# A nanobody against a putative RAM pathway protein

Our target is a putative RAM signaling pathway protein from the fungal family Botryosphaeriaceae, possibly just one domain of it.

Target sequence: MSEDRPPLSDDEVVALVRKTIEQAREDTTRRTEPDVVKDLAQPGITIDLGHHALRRLPEEVIDIIKADIERLALSHNSFNTLPLRMSECVRLRYLNVRYNALREFPPAILQLPTLEILDVSKNKIREIPEEISNLTSLKVLAIQRNRIERLPVCIGDISSLHMLKLDGNPVVFPPPEICSIKDKAPAPSGDNERDALITTQVKRYLRQVATRERLKVESEGDSR

Starting nanobody: QVQLQESGGGLVQPGGSLRLSCAASGRISKDGEISWFRQAPGKEREFVAVALRKFNSAFYADSVQGRFTVSRDDAKNTVYLQMNSLKPEDTAVYYCAINQGEFAGGRPDYWGQGTQVTVSS

Predicted complex (target, then binder):
């Protein structure tokens, strides 16, 4: 039928990563002293490790990429978690972990201050931690087709967030009517517009909840 | 097979603007993304920008953020690069490229021929 593709070994993953980096920088490195050029004006790197049946990232991969990785794809693998050392990827702006087996939101992601786009869709995540608010540069959060029942109120205050994709979760908070637009399947150009409208609607609701909770606490603390 | 054709390059004074177009022909996967790269004389080719269709968003290199804007016309299979506040450092051959995988702007599968942008007084 189809060829089975065995998972890459740790050495094969390392080799793929090194090859990708070498090809991106080959002209400059070969023409000048590599260490001097590498120390100055290094462009960010993009690494696609999708569709390799990976269950983990070798430690050496993180050592290789942590200084310069801007965009990392780990889609269509078998990750149950991500290594804590992902927090060392201080230039990471785009992370795709779609179609994996994550059961909880990876803690290392919450320590990625430059992250702008995060896709953890089609996993088995049950909750989004309140520390999601640490991602102050986050513009896109794709969490569709997980097992999430509740969103943290603090999502409403992530000012940079303009695209929250949450379809296919058993959401009870915010109320389901806040998390959807009651329309039939839209034209292809309508999906992004619908999701943007839903994002605005969800954030507004959560900010209202935060305001009510703050006023309630102030009222109770100000009791006479 | 995908073919890419850039247009819109030219000579412009510092502070000026240009709009580049990249028209794609052939089959582009649903996850395929068209991105912009550039290569200045004596330098390696560098990423500039990509329009991320599935997120209605864009991703920019630090050197151009705030000055360049990508957009797309899906009906024409065309991506645009609006370049404002141009500097002499922006002088390069600009290429569009396409990645047919899930991760736009990564290791491109196809490249265009390039269009020259020259910023000088």
């Amino acid at each position: 039928m189809s060829e089975d593709r065995p998972p890459l070994s740790d050495d094969e993953v390392v080799a793929l990563v090194r090859k990708t980096i070498e090809q991106a920088r080959e002209d400059t490195t070969r023409r000048t002293e590599p260490d001097v050029v590498k120390d100055l004006a290094q462009p960010g790197i993009t690494i696609d490790l999708g569709h390799h049946a990976l269950r983990r990232l070798p430690e050496e991969v993180i050592d290789i990429i942590k200084a310069d990785i801007e965009r990392l794809a780990l889609s269509h693998n078998s990750f149950n978690t991500l290594p804590l050392r992902m927090s060392e990827c201080v230039r990471l702006r785009y992370l795709n972990v779609r179609y994996n087996a994550l059961r909880e939101f990876p803690p290392a992601i919450l320590q990625l201050p430059t992250l702008e786009i995060l896709d953890v869709s089609k996993n088995k995540i049950r909750e989004i931690p309140e520390e999601i608010s640490n991602l102050t540069s986050l513009k896109v959060l794709a969490i569709q087709r997980n097992r999430i029942e509740r969103l943290p109120v603090c999502i409403g205050d992530i000012s940079s967030l303009h695209m929250l994709k949450l379809d296919g979760n058993p959401v009870v908070f915010p109320p389901p009517e806040i998390c959807s637009i009651k329309d039939k399947a839209p034209a292809p150009s309508g999906d992004n517009e619908r999701d943007a409208l839903i994002t605005t609607q969800v954030k507004r609701y959560l900010r209202q909840v935060a305001t009510r909770e703050r006023l309630k606490v102030e009222s109770e603390g100000d009791s006479r | 097979q995908v073919q890419l054709q850039e247009s819109g390059g030219g000579l412009v004074q510092p502070g000026g603007s240009l709009r580049l177009s990249c028209a794609a022909s052939g089959r582009i996967s649903k996850d395929g993304e068209i991105s912009w790269f550039r290569q200045a004389p004596g330098k390696e080719r560098e990423f500039v920008a990509v329009a991320l269709r599935k997120f209605n968003s864009a991703f920019y290199a630090d050197s151009v953020q705030g000055r360049f804007t990508v957009s797309r016309d899906d009906a024409k299979n065309t991506v645009y690069l609006q370049m404002n506040s141009l500097k002499p450092e922006d002088t390069a051959v600009y290429y569009c490229a396409i990645n047919q995988g899930e991760f736009a702007g990564g290791r491109p599968d196809y490249w265009g021929q390039g269009t020259q942008v020259t910023v000088s007084s």

We number both chains sequentially, without an antibody scheme. Every structure and verdict you will meet is computed, with no affinity measured.

The site is a run of strands bordered by loops and helices. There the target mixes greasy side chains (Y94, I117, V140) with charged ones (D48, R71, R93, D119). From the binder's CDR2, F55 rests on the greasy patch and F59 on R71 and R93. From its CDR3, F103 lies across the target's T46, R71, L72, A73 and Y94.

Each step makes swaps in the template, our best binder so far. The residues they touch are the target's.

## The aromatic contacts of CDR2 and CDR3

We begin with F59W+F103P+A104V, which is predicted to leave a far poorer binder than the template. No reliable pose emerges, so we have no new contacts to read. Proline removes the broad ring at 103 and constrains the backbone, but either companion could share the blame.

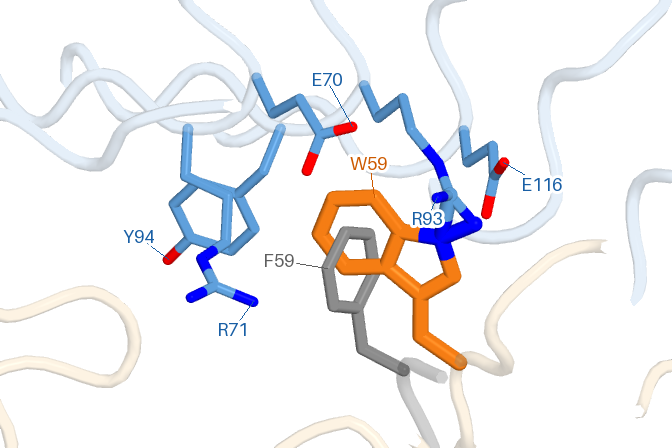
F59W near the target's R71 and R93, with the old side chain gray, the new one orange and target residues blue. Each close-up shows one of several predicted models, with close polar atoms joined by dashes; the text follows the consensus of the predictions, so the two can differ.

Next, the L52Q+F103W variant is modelled to associate far less readily than the template. Both original side chains lean on the target's Y94, and again the variant finds no convincing placement. Making one polar and the other bulkier may spoil that shared packing.

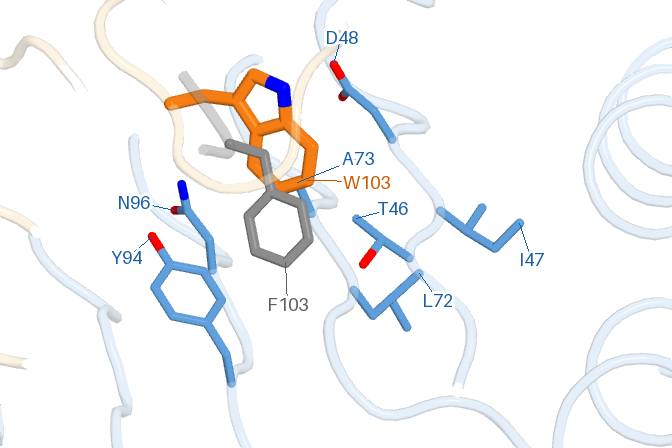
F103W with the target's T46, L72, A73 and Y94.

With the template as our baseline, F55Y+S57T raises predicted affinity. The binder's Y55 keeps a ring against I117, D119 and V140 and adds a hydrogen bond to D119. Where serine only grazed the target, T57 packs on I117 and V140 and hydrogen-bonds to H162. Both residues combine a greasy surface with a hydroxyl, which plausibly suits a hydrophobic patch with a polar rim. This pair enters the template.

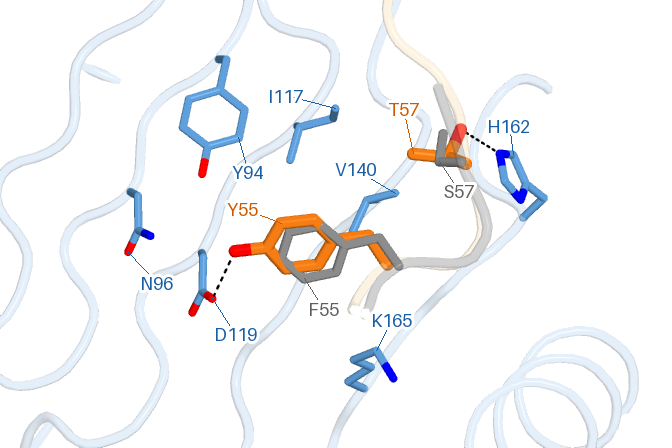
F55Y+S57T among the target's I117, D119, V140 and H162.

From that template we build F59T+F103E+R107K, computed to be much the weaker binder. The pose shifts. The binder's T59 no longer packs on R71 and R93, and its Y60 loses a backbone hydrogen bond to R93. E103 leaves the phenylalanine's site to hydrogen-bond with S75 and N96, while K107 keeps neither the arginine's salt bridge to D27 nor its hydrogen bond to Q23. The new polar contacts apparently cannot cover these losses.

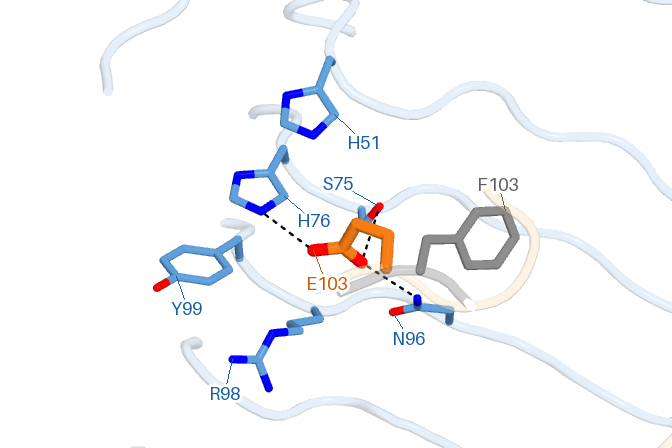
F103E near the target's S75 and N96, with the old binder laid onto the new pose.

## Around the target's I117, D119 and V140

It would seem from the prediction that Y55F+N56G+T57F leaves affinity much lower. In a shifted pose, F55 still reaches I117 and V140 but cannot hydrogen-bond to D119. G56 gives up packing on M163 and N192, and F57 meets I117 and K139 without threonine's bond to H162. The binder's R107 also loses its salt bridge. Extra greasy surface seems a poor exchange here.

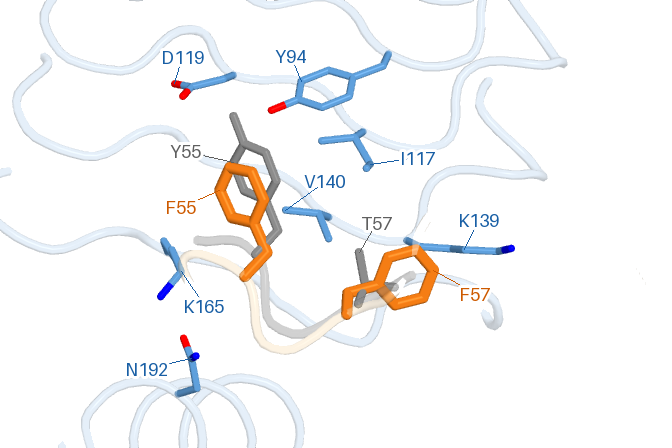
Y55F+T57F beside the target's I117, D119, K139 and V140.

For Y55H+F103Y, the computed verdict against the template is far worse. With no trustworthy pose, we cannot say whether the smaller ring by D119 or the added hydroxyl at 103 is responsible.

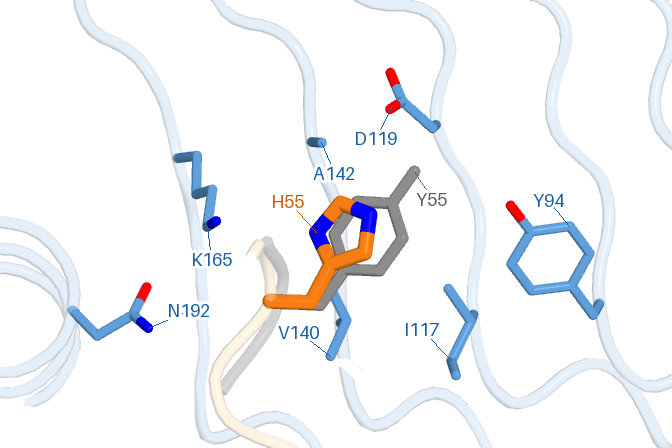
Y55H with the target's I117, D119 and V140.

Against the same template, Y55H+N56S+R107H is predicted to give a much poorer binder. H55 packs on I117 and V140 but misses D119, perhaps because it is shorter than tyrosine. S56 preserves the asparagine's contacts. H107, usually uncharged, lies against T20 instead of pairing with D27. So polar links disappear at two separate places.

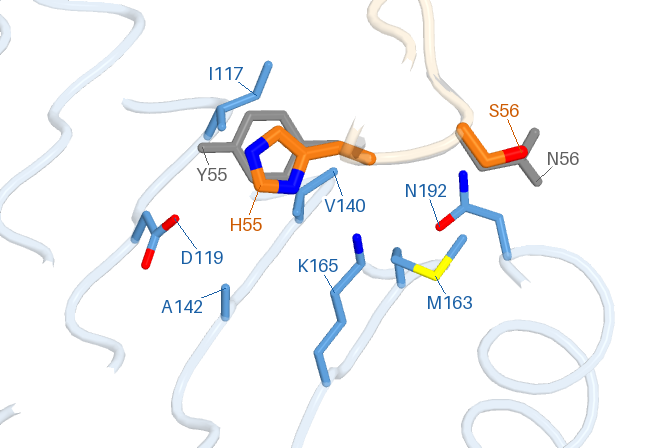
Y55H+N56S near the target's I117, V140, M163 and N192.

The Y55N+A58L variant is expected to associate far less readily than the template, and its position on the target is unresolved. Asparagine lacks a ring to cover I117 and V140, while leucine adds bulk where alanine just brushed K139. Either could matter.

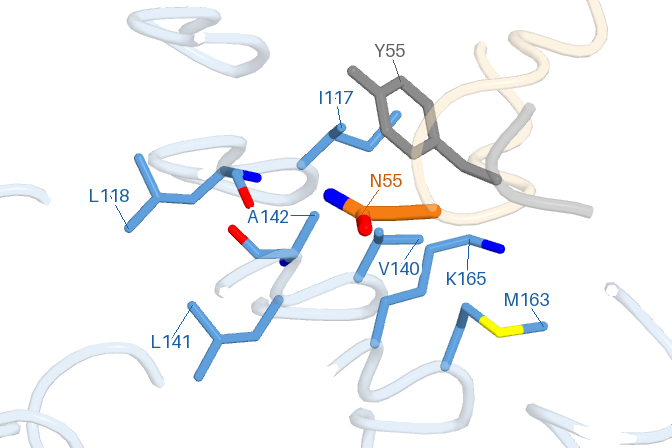
Y55N near the target's I117 and V140, with the variant laid onto the earlier design's pose.

## Between the target's D48 and D119

Taking the template as baseline, N56G+F103K lifts predicted affinity. Yet G56 only skims H162, M163 and N192, and K103 trades broad packing for a light touch on D48. Elsewhere, the binder's E33 gains a salt bridge to R71 and its A104 a backbone hydrogen bond to D48. Its F47 loses packing on R71, and its K54 and T57 lose hydrogen bonds. The benefit may lie in this rearrangement, though the contacts do not settle it. We carry both swaps forward.

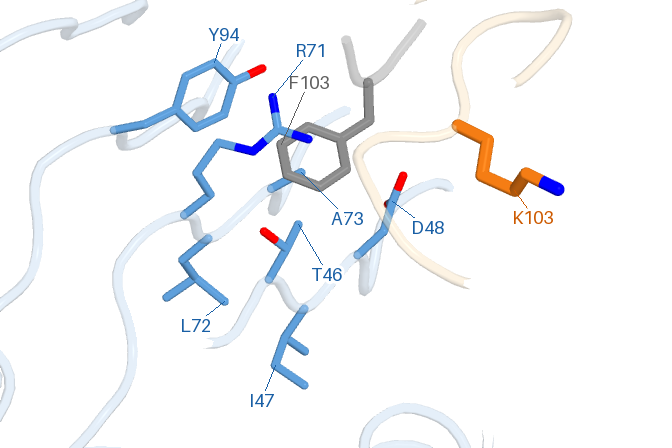
F103K with the target's D48, R71 and Y94.

Built on this new template, L52W+Y55F+R107Q is predicted to be by far the weaker binder. No dependable pose appears. Chemically, we have added bulk beside Y94, removed the hydroxyl that bonds to D119, and neutralized an arginine that now pairs with the target's E26.

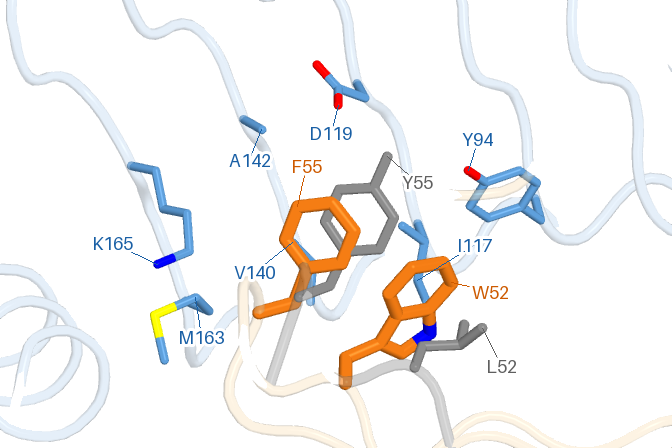
L52W+Y55F with the target's Y94, I117, D119 and V140.

Y55L+K103H appears to leave modelled affinity lower. Leucine merely grazes the patch that tyrosine covered and cannot hydrogen-bond to D119, so being greasy may not suffice. H103 packs on D48 and H51 and hydrogen-bonds to S75, but the binder's E33 and A104 lose their recently gained links.

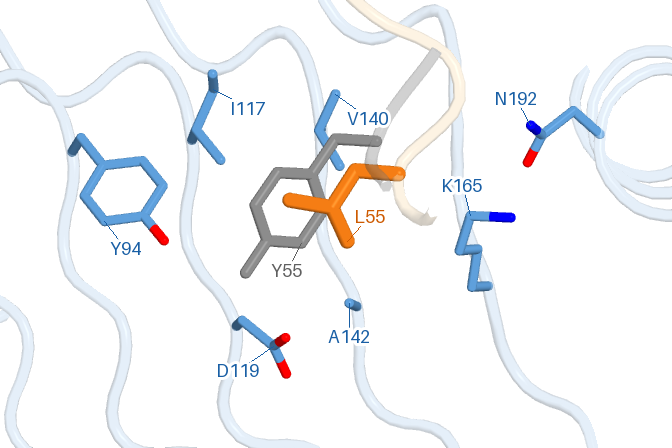
Y55L among the target's I117, D119 and V140.

Comparing Y55F+G56N with the template, the prediction reads far worse. Both swaps restore starting residues. F55 packs widely, including on A142 and K165, and N56 settles against N192. But the hydrogen bond to D119 is gone, and the binder's T57 slips off V140. This suggests that the hydroxyl matters, although it is not tested alone.

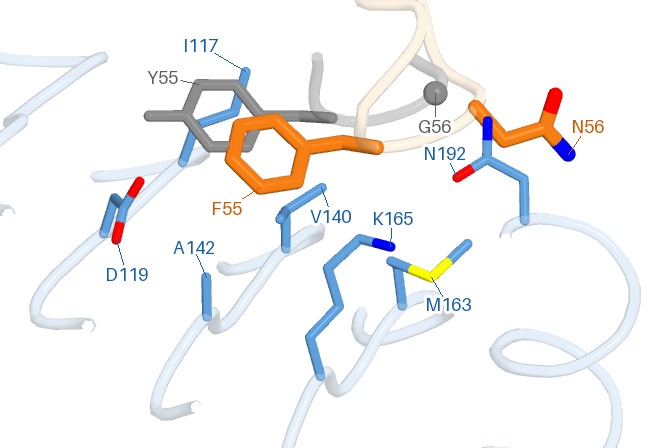
Y55F+G56N near the target's D119, V140 and N192.

## From the target's R71 to K139

Against the template, K30S+K103F+G105S is predicted to make a better binder. The pose shifts, and the restored F103 packs on R71 and Y94, its backbone hydrogen-bonding to R71. S105 makes only light contact, as glycine did, and position 30 in CDR1 has no lasting contact either way.

Over in CDR2, T57 regains its bond to H162, and the backbone of A58 bonds to K139. These gains seem to outweigh the loss of the binder's E33 salt bridge, L52 packing and A104 bond to D48. All three swaps join the template, with no single one earning the credit.

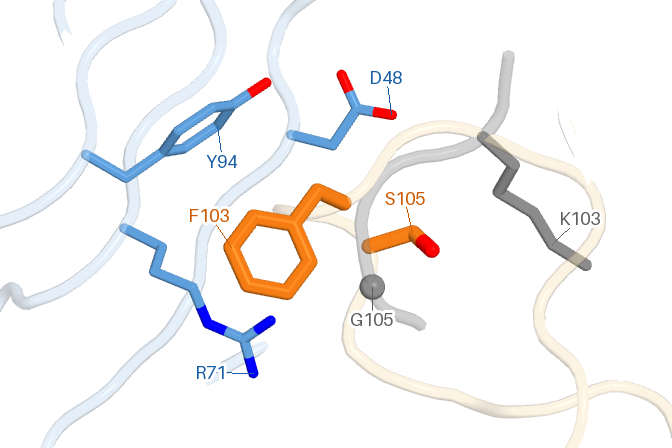
K103F+G105S by the target's D48, R71 and Y94, with the old binder laid onto the new pose.

The K54E+T57D variant is computed to associate much less readily than the template. E54 turns a like-charge encounter with R98 into a salt bridge, but now sits near the acidic D119. D57 forms a salt bridge with K139 and keeps the bond to H162, yet loses I117. Meanwhile, the binder's E102 loses its hold on D48, A73 and Y94. Pairing charges locally may cost more in the surroundings than it earns.

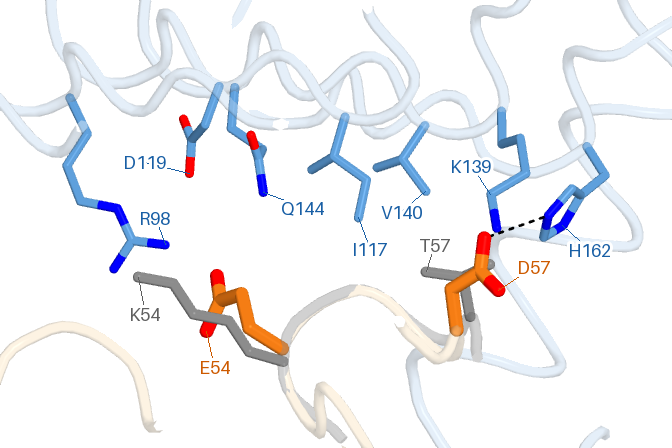
K54E+T57D among the target's R98, D119, K139 and H162.

## What this target wants

The best design is the template we reached with K30S+K103F+G105S. It differs from the start by K30S+F55Y+N56G+S57T+G105S and is predicted to bind far better, with a confidently modelled interface.

Final nanobody: QVQLQESGGGLVQPGGSLRLSCAASGRISSDGEISWFRQAPGKEREFVAVALRKYGTAFYADSVQGRFTVSRDDAKNTVYLQMNSLKPEDTAVYYCAINQGEFASGRPDYWGQGTQVTVSS

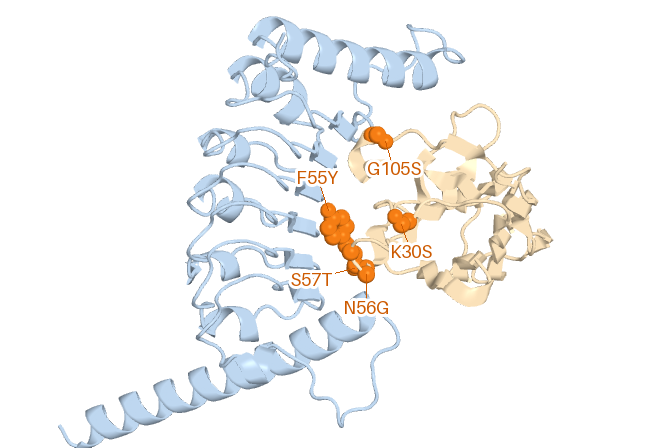
The whole final complex, with the target pale blue, the binder pale orange and side chains that differ from the start as orange spheres.

In CDR2, the predictions favor tyrosine at 55, covering the target's Y94, I117 and V140 while hydrogen-bonding to D119. They favor threonine at 57, packing on the same patch and bonding to H162. The binder's F59 stays against R71 and R93, supported by framework residues Y60 and D62, which both engage R93.

In CDR3, the favored arrangement has E102 hydrogen-bonding to the target's Y94 and N96, F103 and A104 packing on R71 and Y94, and R107 forming a salt bridge with D27. Position 103 has some latitude, since lysine also appears in a predicted improvement.

The predictions argue against replacing Y55 or R107, shrinking or enlarging residue 59, and making 54 and 57 acidic together. Because every swap comes with others, take these as advice about combinations.